# A minibinder for a SAM domain-containing protein from Smittium

Target sequence: MTSENQIVKQTPQNELSSQPSIQQSYSKDPKSWTVDEVCAWVSSFPYLADLVPIFKSHSLDGHVLINYISNAVLREELGILAFGKRVRFLEALEALKWSIEMSSRCKSHPFLPTTPSSSHITN

Starting binder sequence: SRRRRMRRVLRELLRLLRRAPPRMRRLIRRLIQRIMRIIRRALRQGGEREALRQIMQVMIQMFLRHPQFLKFGKRMERIIDEAD

Computed backbone of the complex, before any changes:
């Protein structure tokens, strides 16, 4: 039995339940995220947090994130040369895109796919 | 049938739990417990279509934080959306 030297911080619930980006991911469409909101999402992955200054300097908002980011763009426009970091970022982005598609299909009310808000006109 | 799809999702989650590293097992166990609660209510009261939707929403929330399980999540989506 080795003694753990985890005497500094003993708030284990803090790591499990208080990641704010998960709770915010479904409250606002990621395509509408500001640059700051994109950076908050990136920061929720510790391995990717060092990308935040790059994304700020390139004004990378949610519209750009969802529609224009690819492996080539990450390397050539953003200067992210480490292949493994690009792969991990693209995995996170794919999960985000998957969640957008699933949210539109999992909603029981017809917010997006069935009727644009004109159905309450009631002709 | 929708019951068959719910059983398949649960079986795959139990397999994921068995292969998961120890530090992930509490999270996966909590996910399974939430899903079991949804299934038990649907079996007693009906609403199995809504139950499948709720199961998918719970899983989306979990896999957003853990992109390494994205392939597992997409397989669960295929099971849930399967035609009868």
């Amino acid at each position: 039995m080795t003694s753990e030297n985890q005497i500094v911080k003993q708030t284990p619930q803090n790591e499990l339940s208080s990641q704010p980006s998960i709770q915010q991911s479904y409250s606002k469409d990621p395509k509408s995220w500001t640059v700051d909101e994109v950076c908050a999402w990136v920061s929720s992955f510790p391995y990717l947090a060092d990308l935040v200054p790059i994304f700020k300097s390139h004004s990378l908002d949610g519209h750009v994130l969802i529609n224009y980011i690819s492996n080539a763009v990450l390397r050539e426009e953003l200067g992210i040369l480490a292949f493994g970091k690009r792969v991990r970022f693209l995995e996170a982005l794919e999960a985000l895109k998957w969640s957008i598609e699933m949210s539109s299909r999992c909603k029981s009310h017809p917010f997006l796919p069935t009727t644009p808000s004109s159905s309450h006109i009631t002709n | 049938s929708r019951r068959r799809r719910m059983r398949r999702v649960l079986r795959e989650l139990l397999r994921l739990l068995r292969r998961a590293p120890p530090r992930m097992r509490r999270l996966i166990r909590r996910l399974i417990q939430r899903i079991m609660r949804i299934i038990r209510r649907a079996l007693r009261q009906g609403g199995e279509r809504e139950a499948l939707r709720q199961i998918m929403q719970v899983m989306i929330q979990m896999f957003l934080r853990h992109p390494q399980f994205l392939k597992f999540g997409k397989r669960m989506e295929r099971i849930i959306d399967e035609a009868d």

All structures and binding effects described here are inferred by computation rather than observed in experiments.

## Helix 3 and its neighbours on helix 4

Problem: Would I60Y, F63Y and R65M together be a step backward for this binder?

Solution: Yes, predicted binding worsens. In the parent sequence, meaning the best design so far, Ile60 rests against the target's Trp98, Ser99 and Met102. Binder Phe63 also meets target Trp98, and Arg65 meets target Gln19. The candidate has no reliable pose, so no single replacement can be blamed.

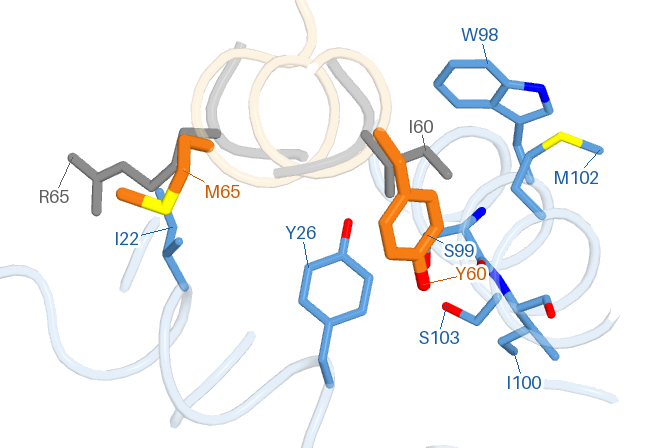
I60Y and R65M are overlaid on the parent pose, with old side chains gray, new ones orange and target residues, including Tyr26, Trp98 and Met102, blue. The close-ups each come from a single predicted structure, whose polar contacts are dashed; the description keeps to bonds found in a majority of the models.

Problem: How do I60Y, R65Q and L70I affect the binder's recognition of the target?

Solution: Recognition is predicted to suffer. The parent's Leu70 lies against target Glu94, Ala95 and Trp98, but the candidate's placement is uncertain. Tyr60 recurs here, hinting that an aromatic ring fits poorly where isoleucine sits.

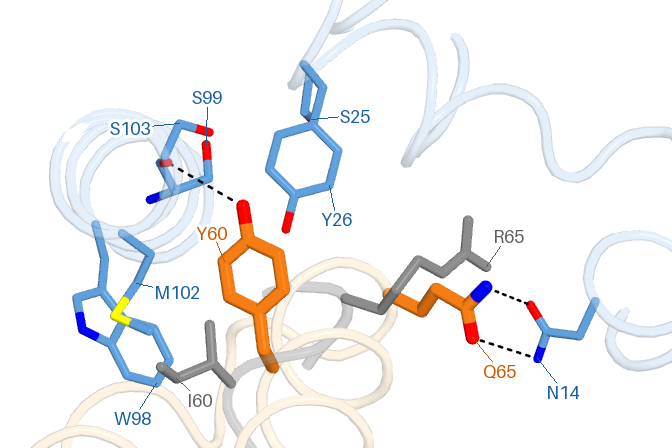
I60Y and R65Q appear with target Tyr26, Trp98, Ser99 and Met102.

Problem: Is the L64F, R65Y and D81L candidate predicted to strengthen or weaken binding?

Solution: It is predicted to weaken it. The parent's Leu64 contacts target Leu96 and Ser99, while its Asp81 forms a salt bridge with target Arg105. Leucine cannot keep that charge pairing, and phenylalanine needs more room, though no dependable pose shows which matters.

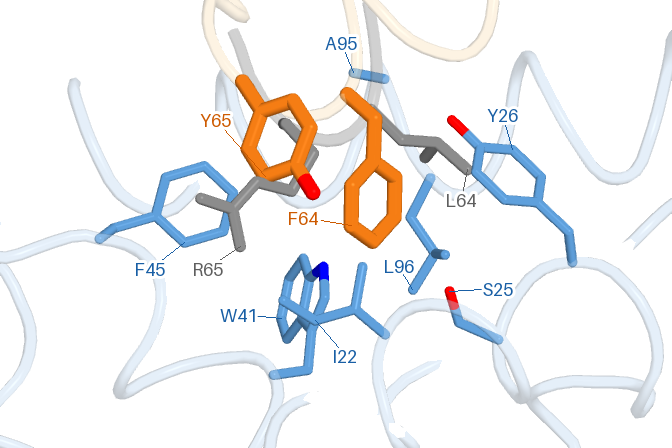
L64F and R65Y are shown with target Tyr26, Phe45 and Leu96.

Problem: Say we engineer L64D and E77S into the binder. Gain, loss, or no real change?

Solution: A predicted loss, with no trustworthy pose. Aspartate would put a charge beside the target's nonpolar Leu96. Serine is probably too short to stand in for binder Glu77, which hydrogen-bonds to the target's Trp98, leans on its Met102 and pairs with its Arg105.

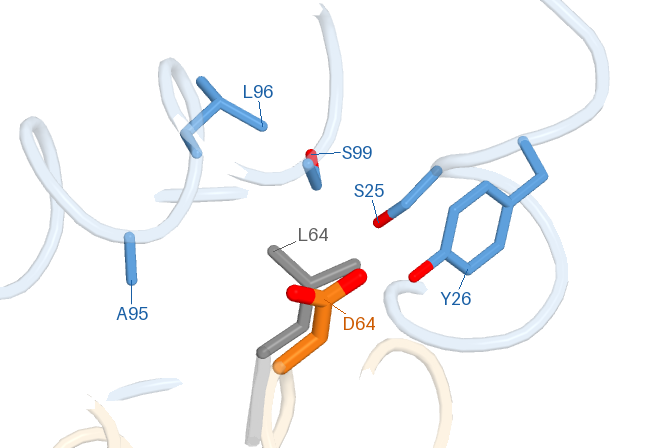
L64D is overlaid on the parent pose near target Ala95, Leu96 and Ser99.

## Positions facing the target's Trp98 helix

Problem: Would M6Q with E77W set this binder back?

Solution: No, the prediction is a large step forward, and both enter the parent sequence. Position 6, in helix 1, has no lasting target contact either way. Binder Trp77 still meets target Met102 but gives up the hydrogen bond and salt bridge.

The binder shifts: Met56 moves from target Trp98 to Met102 and Leu64 gains target Ala95, while Phe63 loses target Trp98 and Asp81 loses target Arg105. Rearranged nonpolar packing may help, but neither replacement is tested alone.

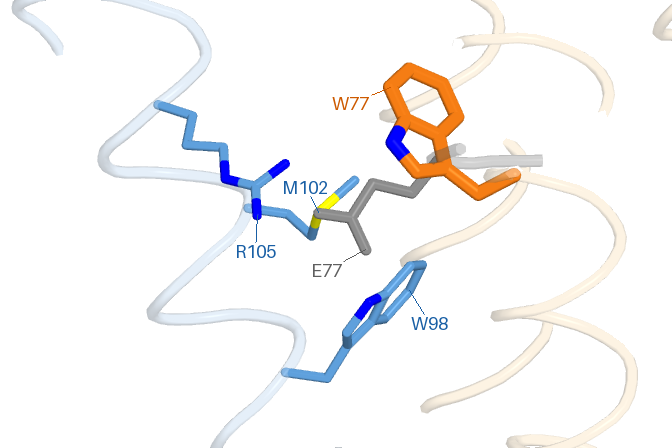
E77W is shown beside target Trp98, Met102 and Arg105.

Problem: What do F63W, R65E and L70Y do to recognition?

Solution: Predicted recognition suffers greatly. The parent's Phe63 and Arg65 only graze the target, whereas Leu70 sits against target Glu94, Ala95 and Trp98. Larger rings may crowd this helix, although the candidate cannot be placed with confidence.

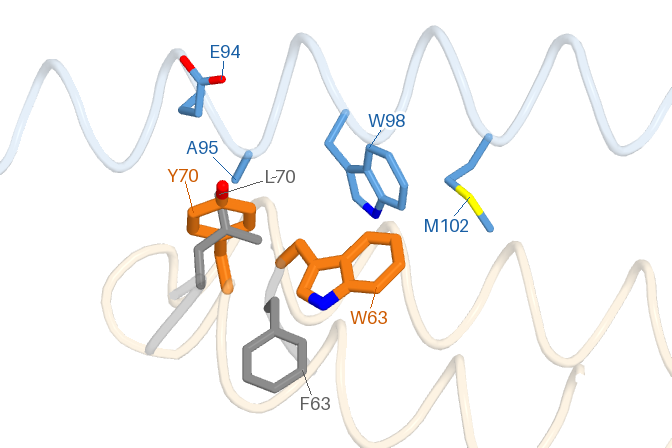
L70Y and F63W appear with target Glu94, Ala95, Trp98 and Met102.

Problem: Are L64H and L70M expected to strengthen or weaken binding?

Solution: They are expected to weaken it sharply, and no convincing pose emerges. The parent's Leu64 nestles among target Tyr26, Ala95, Leu96 and Ser99. Polar histidine plausibly suits that largely nonpolar patch poorly, and the longer, more flexible Met70 may add to the cost.

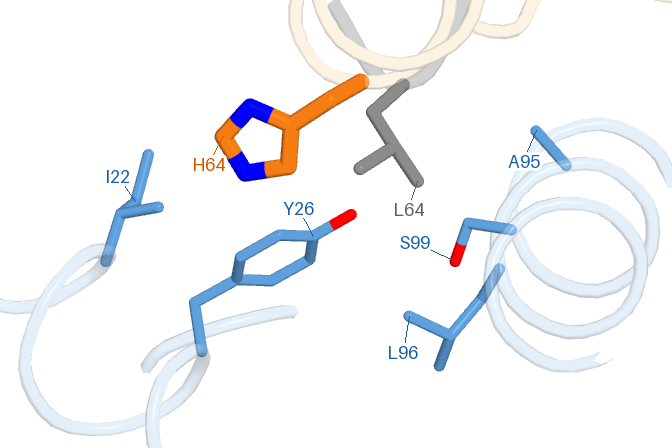
L64H is overlaid on the parent pose near target Tyr26, Ala95, Leu96 and Ser99.

Problem: Suppose we introduce I28L, R49Q and W77E. Gain, loss, or no real change?

Solution: A computed gain, and all are carried forward. Restored Glu77 again hydrogen-bonds to target Trp98 and pairs with target Arg105. In the shifted pose, binder Met59 and Phe63 settle against that tryptophan, and Asp81 regains its salt bridge. Binder Leu28 makes no stable contact, and Gln49 only brushes target Phe111. The acids suit the positive arginine, but their share of the gain is unknown.

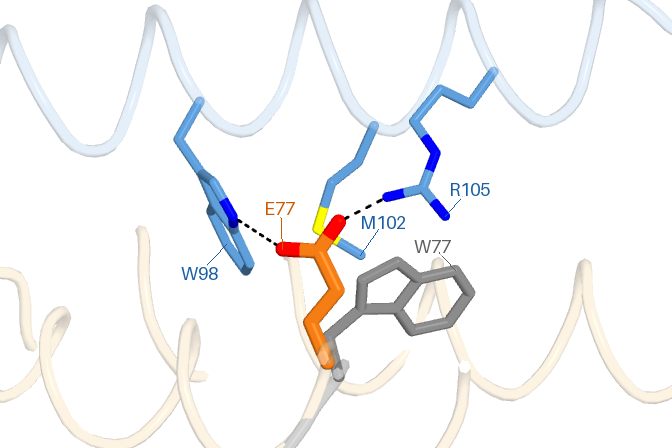
W77E appears with target Trp98, Met102 and Arg105, with the old binder laid onto the new pose.

Problem: Would L64H with E77D be a step backward?

Solution: Yes, modelled binding worsens greatly. Binder His64 leaves target Ala95, Leu96 and Ser99, instead meeting target Ile22 and hydrogen-bonding to Tyr26. The shorter Asp77 keeps only the salt bridge to target Arg105, and Ile60 loses target Ser99. The new hydrogen bond apparently cannot repay the contacts lost along the target helix.

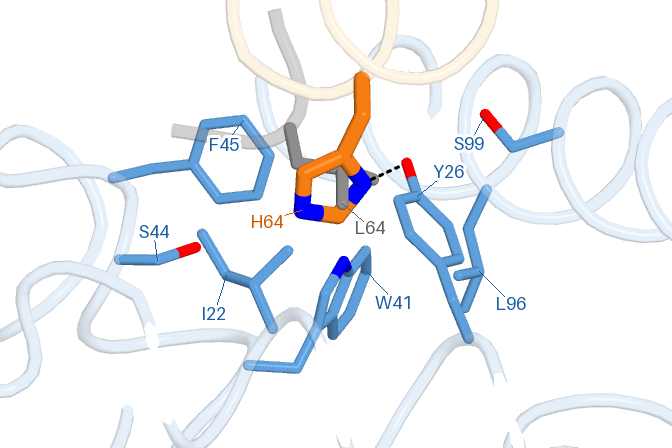
L64H is shown with target Ile22, Tyr26, Leu96 and Ser99.

Problem: Can you explain the effect of Q61E and E77F on recognition?

Solution: Recognition suffers in the prediction. Binder Glu61, on helix 3, hardly reaches target Tyr26. Phe77 lies against target Trp98 and Met102 but cannot supply glutamate's polar bonds. Since an earlier improvement also lacks those bonds, their loss is at most a partial explanation.

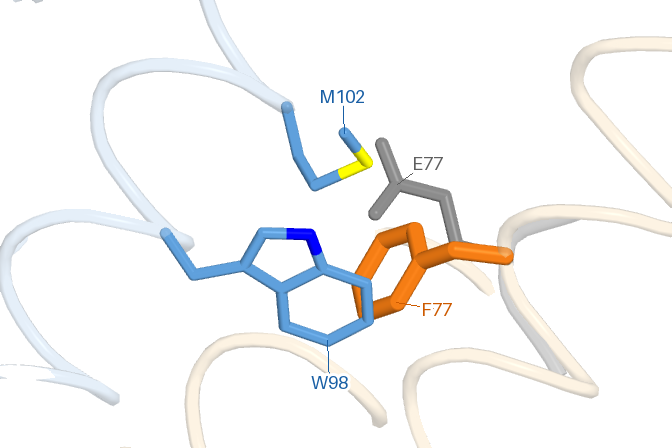
E77F appears with target Trp98 and Met102, with the old binder laid onto the new pose.

Problem: Is the R34Q, R65Q and E77W candidate predicted to bind more strongly or more weakly?

Solution: Neither; predicted binding stays about the same, so the parent sequence stands. Binder position 34 has no steady contact, and Gln65 trades target Gln19 for a light touch on Phe45. Trp77 retains only target Met102, while Ile60 gains target Tyr26, perhaps offsetting the lost polar bonds.

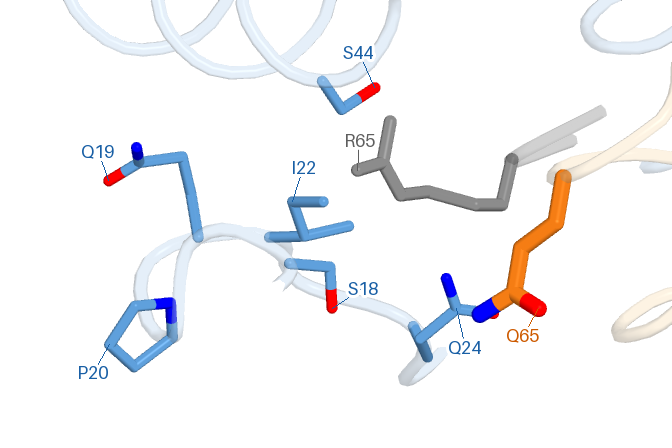
R65Q is shown near target Gln19, Pro20 and Ile22.

Problem: Say we build in I60F and G73P. Gain, loss, or no real change?

Solution: A large predicted loss, leaving the pose unresolved. The parent's Ile60 fits against target Ser99 and Met102, and its Gly73 skims target Trp98. A ring at position 60 may again be too bulky, while proline could distort helix 4 by interrupting backbone hydrogen bonding.

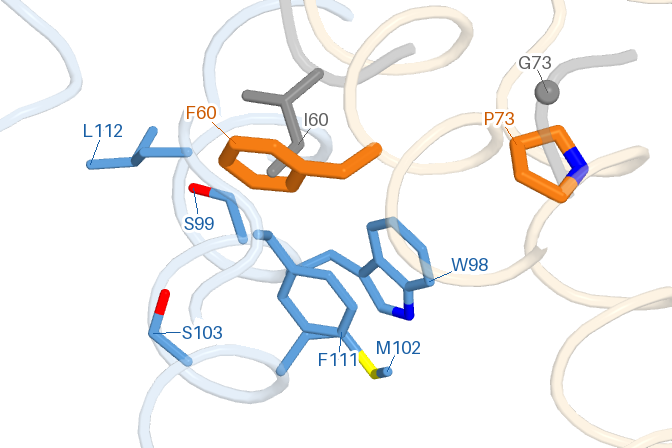
I60F and G73P appear with target Trp98, Ser99 and Met102.

Problem: Would F63M, L70V and E77P move this binder backward?

Solution: No, the prediction is more like standing still, and none is kept. Binder Met63 preserves contact with target Trp98. The smaller Val70 loses that ring but holds target Glu94 and Ala95, and Pro77 keeps only target Met102. Binder Met59 and Leu64 also shed packing, so the contacts do not explain this tolerance.

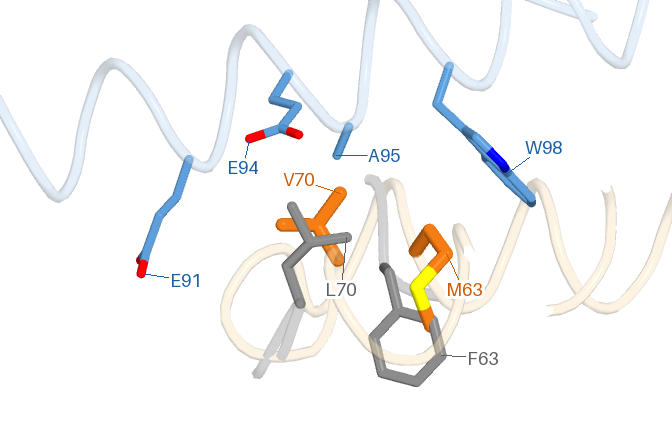
L70V and F63M are shown with target Glu94, Ala95 and Trp98.

Problem: How does recognition respond to K74L and E77K?

Solution: It is predicted to suffer. Replacing binder Lys74 removes a salt bridge to target Glu94 and most of its contact with target Trp98. Lys77 pairs with target Glu101 but sits near the similarly positive Arg105, and Ile60 loses target Ser99. These costs seem to outweigh the gains, which include a bridge from binder Asp84 to target Arg105.

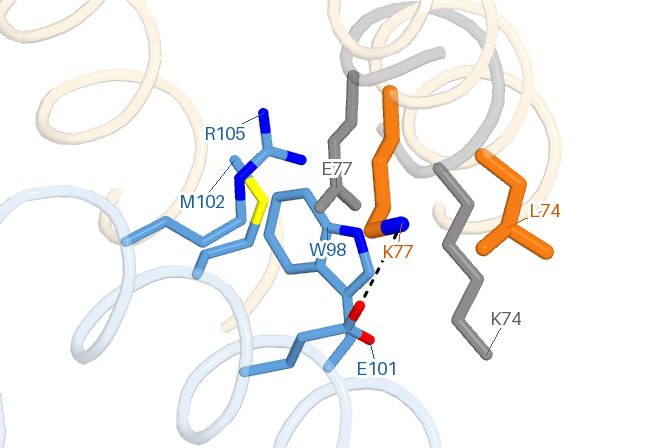
E77K and K74L appear with target Trp98, Glu101 and Arg105, with the old binder laid onto the new pose.

## Helix 2 and the contact face of helices 3 and 4

Problem: Are M24V and R37L predicted to strengthen or weaken binding?

Solution: They are predicted to strengthen it, and both join the parent sequence. Neither helix 2 position holds a target contact before or after. The pose shifts and binder Ile60 gains target Tyr26, so the benefit is presumably indirect.

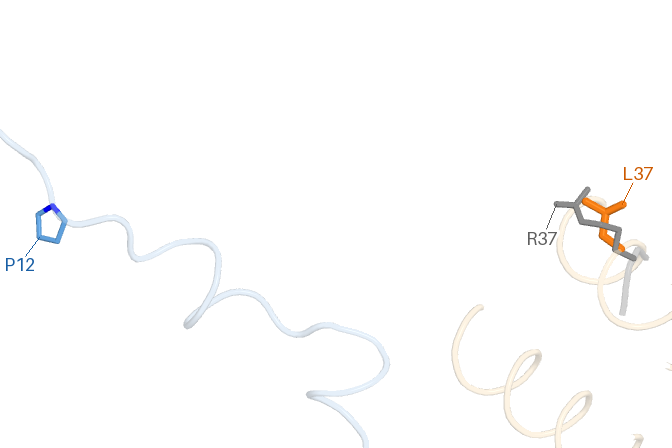
R37L is shown with target Pro12.

Problem: Suppose the binder receives L31G and F69Q. Gain, loss, or no real change?

Solution: A predicted gain, and both are retained. Neither position 31, in helix 2, nor 69, in the loop before helix 4, steadily engages the target. Binder Ile60 exchanges target Tyr26 and Ser99 for Ser103, and Leu64 loses target Ala95. These changes leave the improvement unexplained.

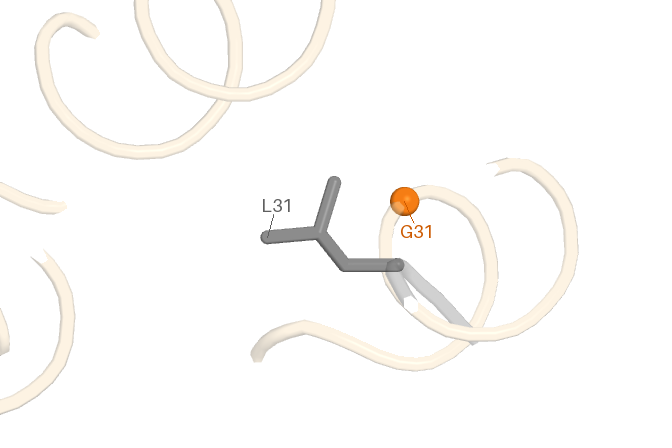
L31G appears with the old binder laid onto the new pose and no target residue near enough to draw.

Problem: Would R65I with L70F be a step backward?

Solution: Yes, computed binding is far worse. Binder Ile65 only grazes target Gln23 and Phe45. Phe70 keeps leucine's partners, but Lys74 loses both its bridge to target Glu94 and its packing against target Trp98, although Glu77 gains packing there. The larger ring may be displacing the lysine, one helical turn away.

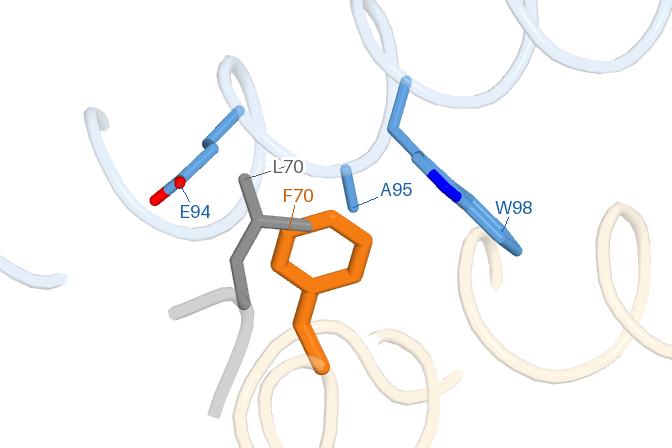
L70F is shown against target Glu94, Ala95 and Trp98.

Problem: What effect do L28I and R53V have on recognition?

Solution: Modelled recognition suffers, so neither is kept. Binder position 28 loses a faint touch on target Asn123. On helix 3, Arg53 brushes target Cys106 and Ser108, whereas valine reaches only the cysteine. Such marginal contacts offer little explanation.

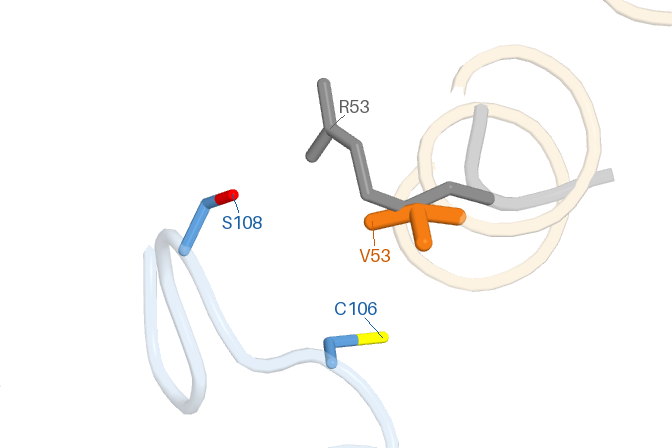
R53V appears beside target Cys106 and Ser108.

## The whole interface

The best design carries M6Q, M24V, I28L, L31G, R37L, R49Q and F69Q. It has a confidently modelled interface and is predicted to bind far better than the starting design.

Final binder sequence: SRRRRQRRVLRELLRLLRRAPPRVRRLLRRGIQRIMLIIRRALRQGGEQEALRQIMQVMIQMFLRHPQQLKFGKRMERIIDEAD

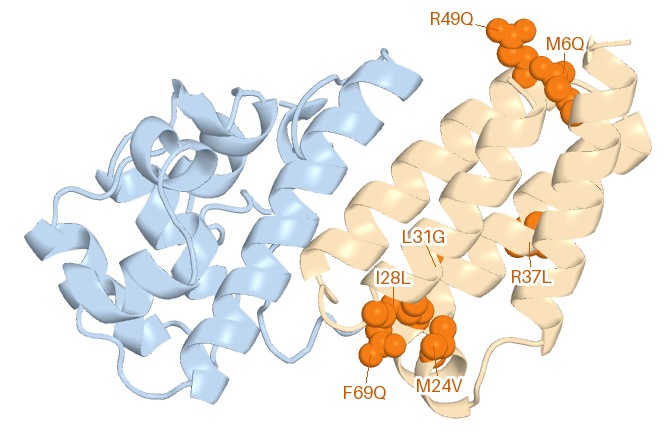
The final complex shows the target in pale blue, the binder in pale orange and the side chains that differ from the start as orange spheres.

The retained replacements all lie outside the main contacts, so positions away from the interface deserve attention, although their individual effects remain unknown.

At the interface, the predictions favor a nonpolar face on binder helix 3: Met56 and Ile60 against target Met102, Met59 and Phe63 against target Trp98, and Leu64 against target Leu96, Ser99 and Leu112. Around it, binder Gln57 hydrogen-bonds to target Ser108, and Pro67 rests on target Phe45 and Ala92. On helix 4, they favor a compact aliphatic residue at 70, positive Lys74 opposite target Glu94, and acidic Glu77 and Asp81 opposite target Arg105. Position 77 is comparatively forgiving, accepting tryptophan or proline in some combinations.

Judging from candidates with several replacements, the predictions favor avoiding aromatic rings at binder positions 60 and 70, polar or bulkier residues at 64, proline at 73, and the loss of Lys74 together with a positive charge at 77.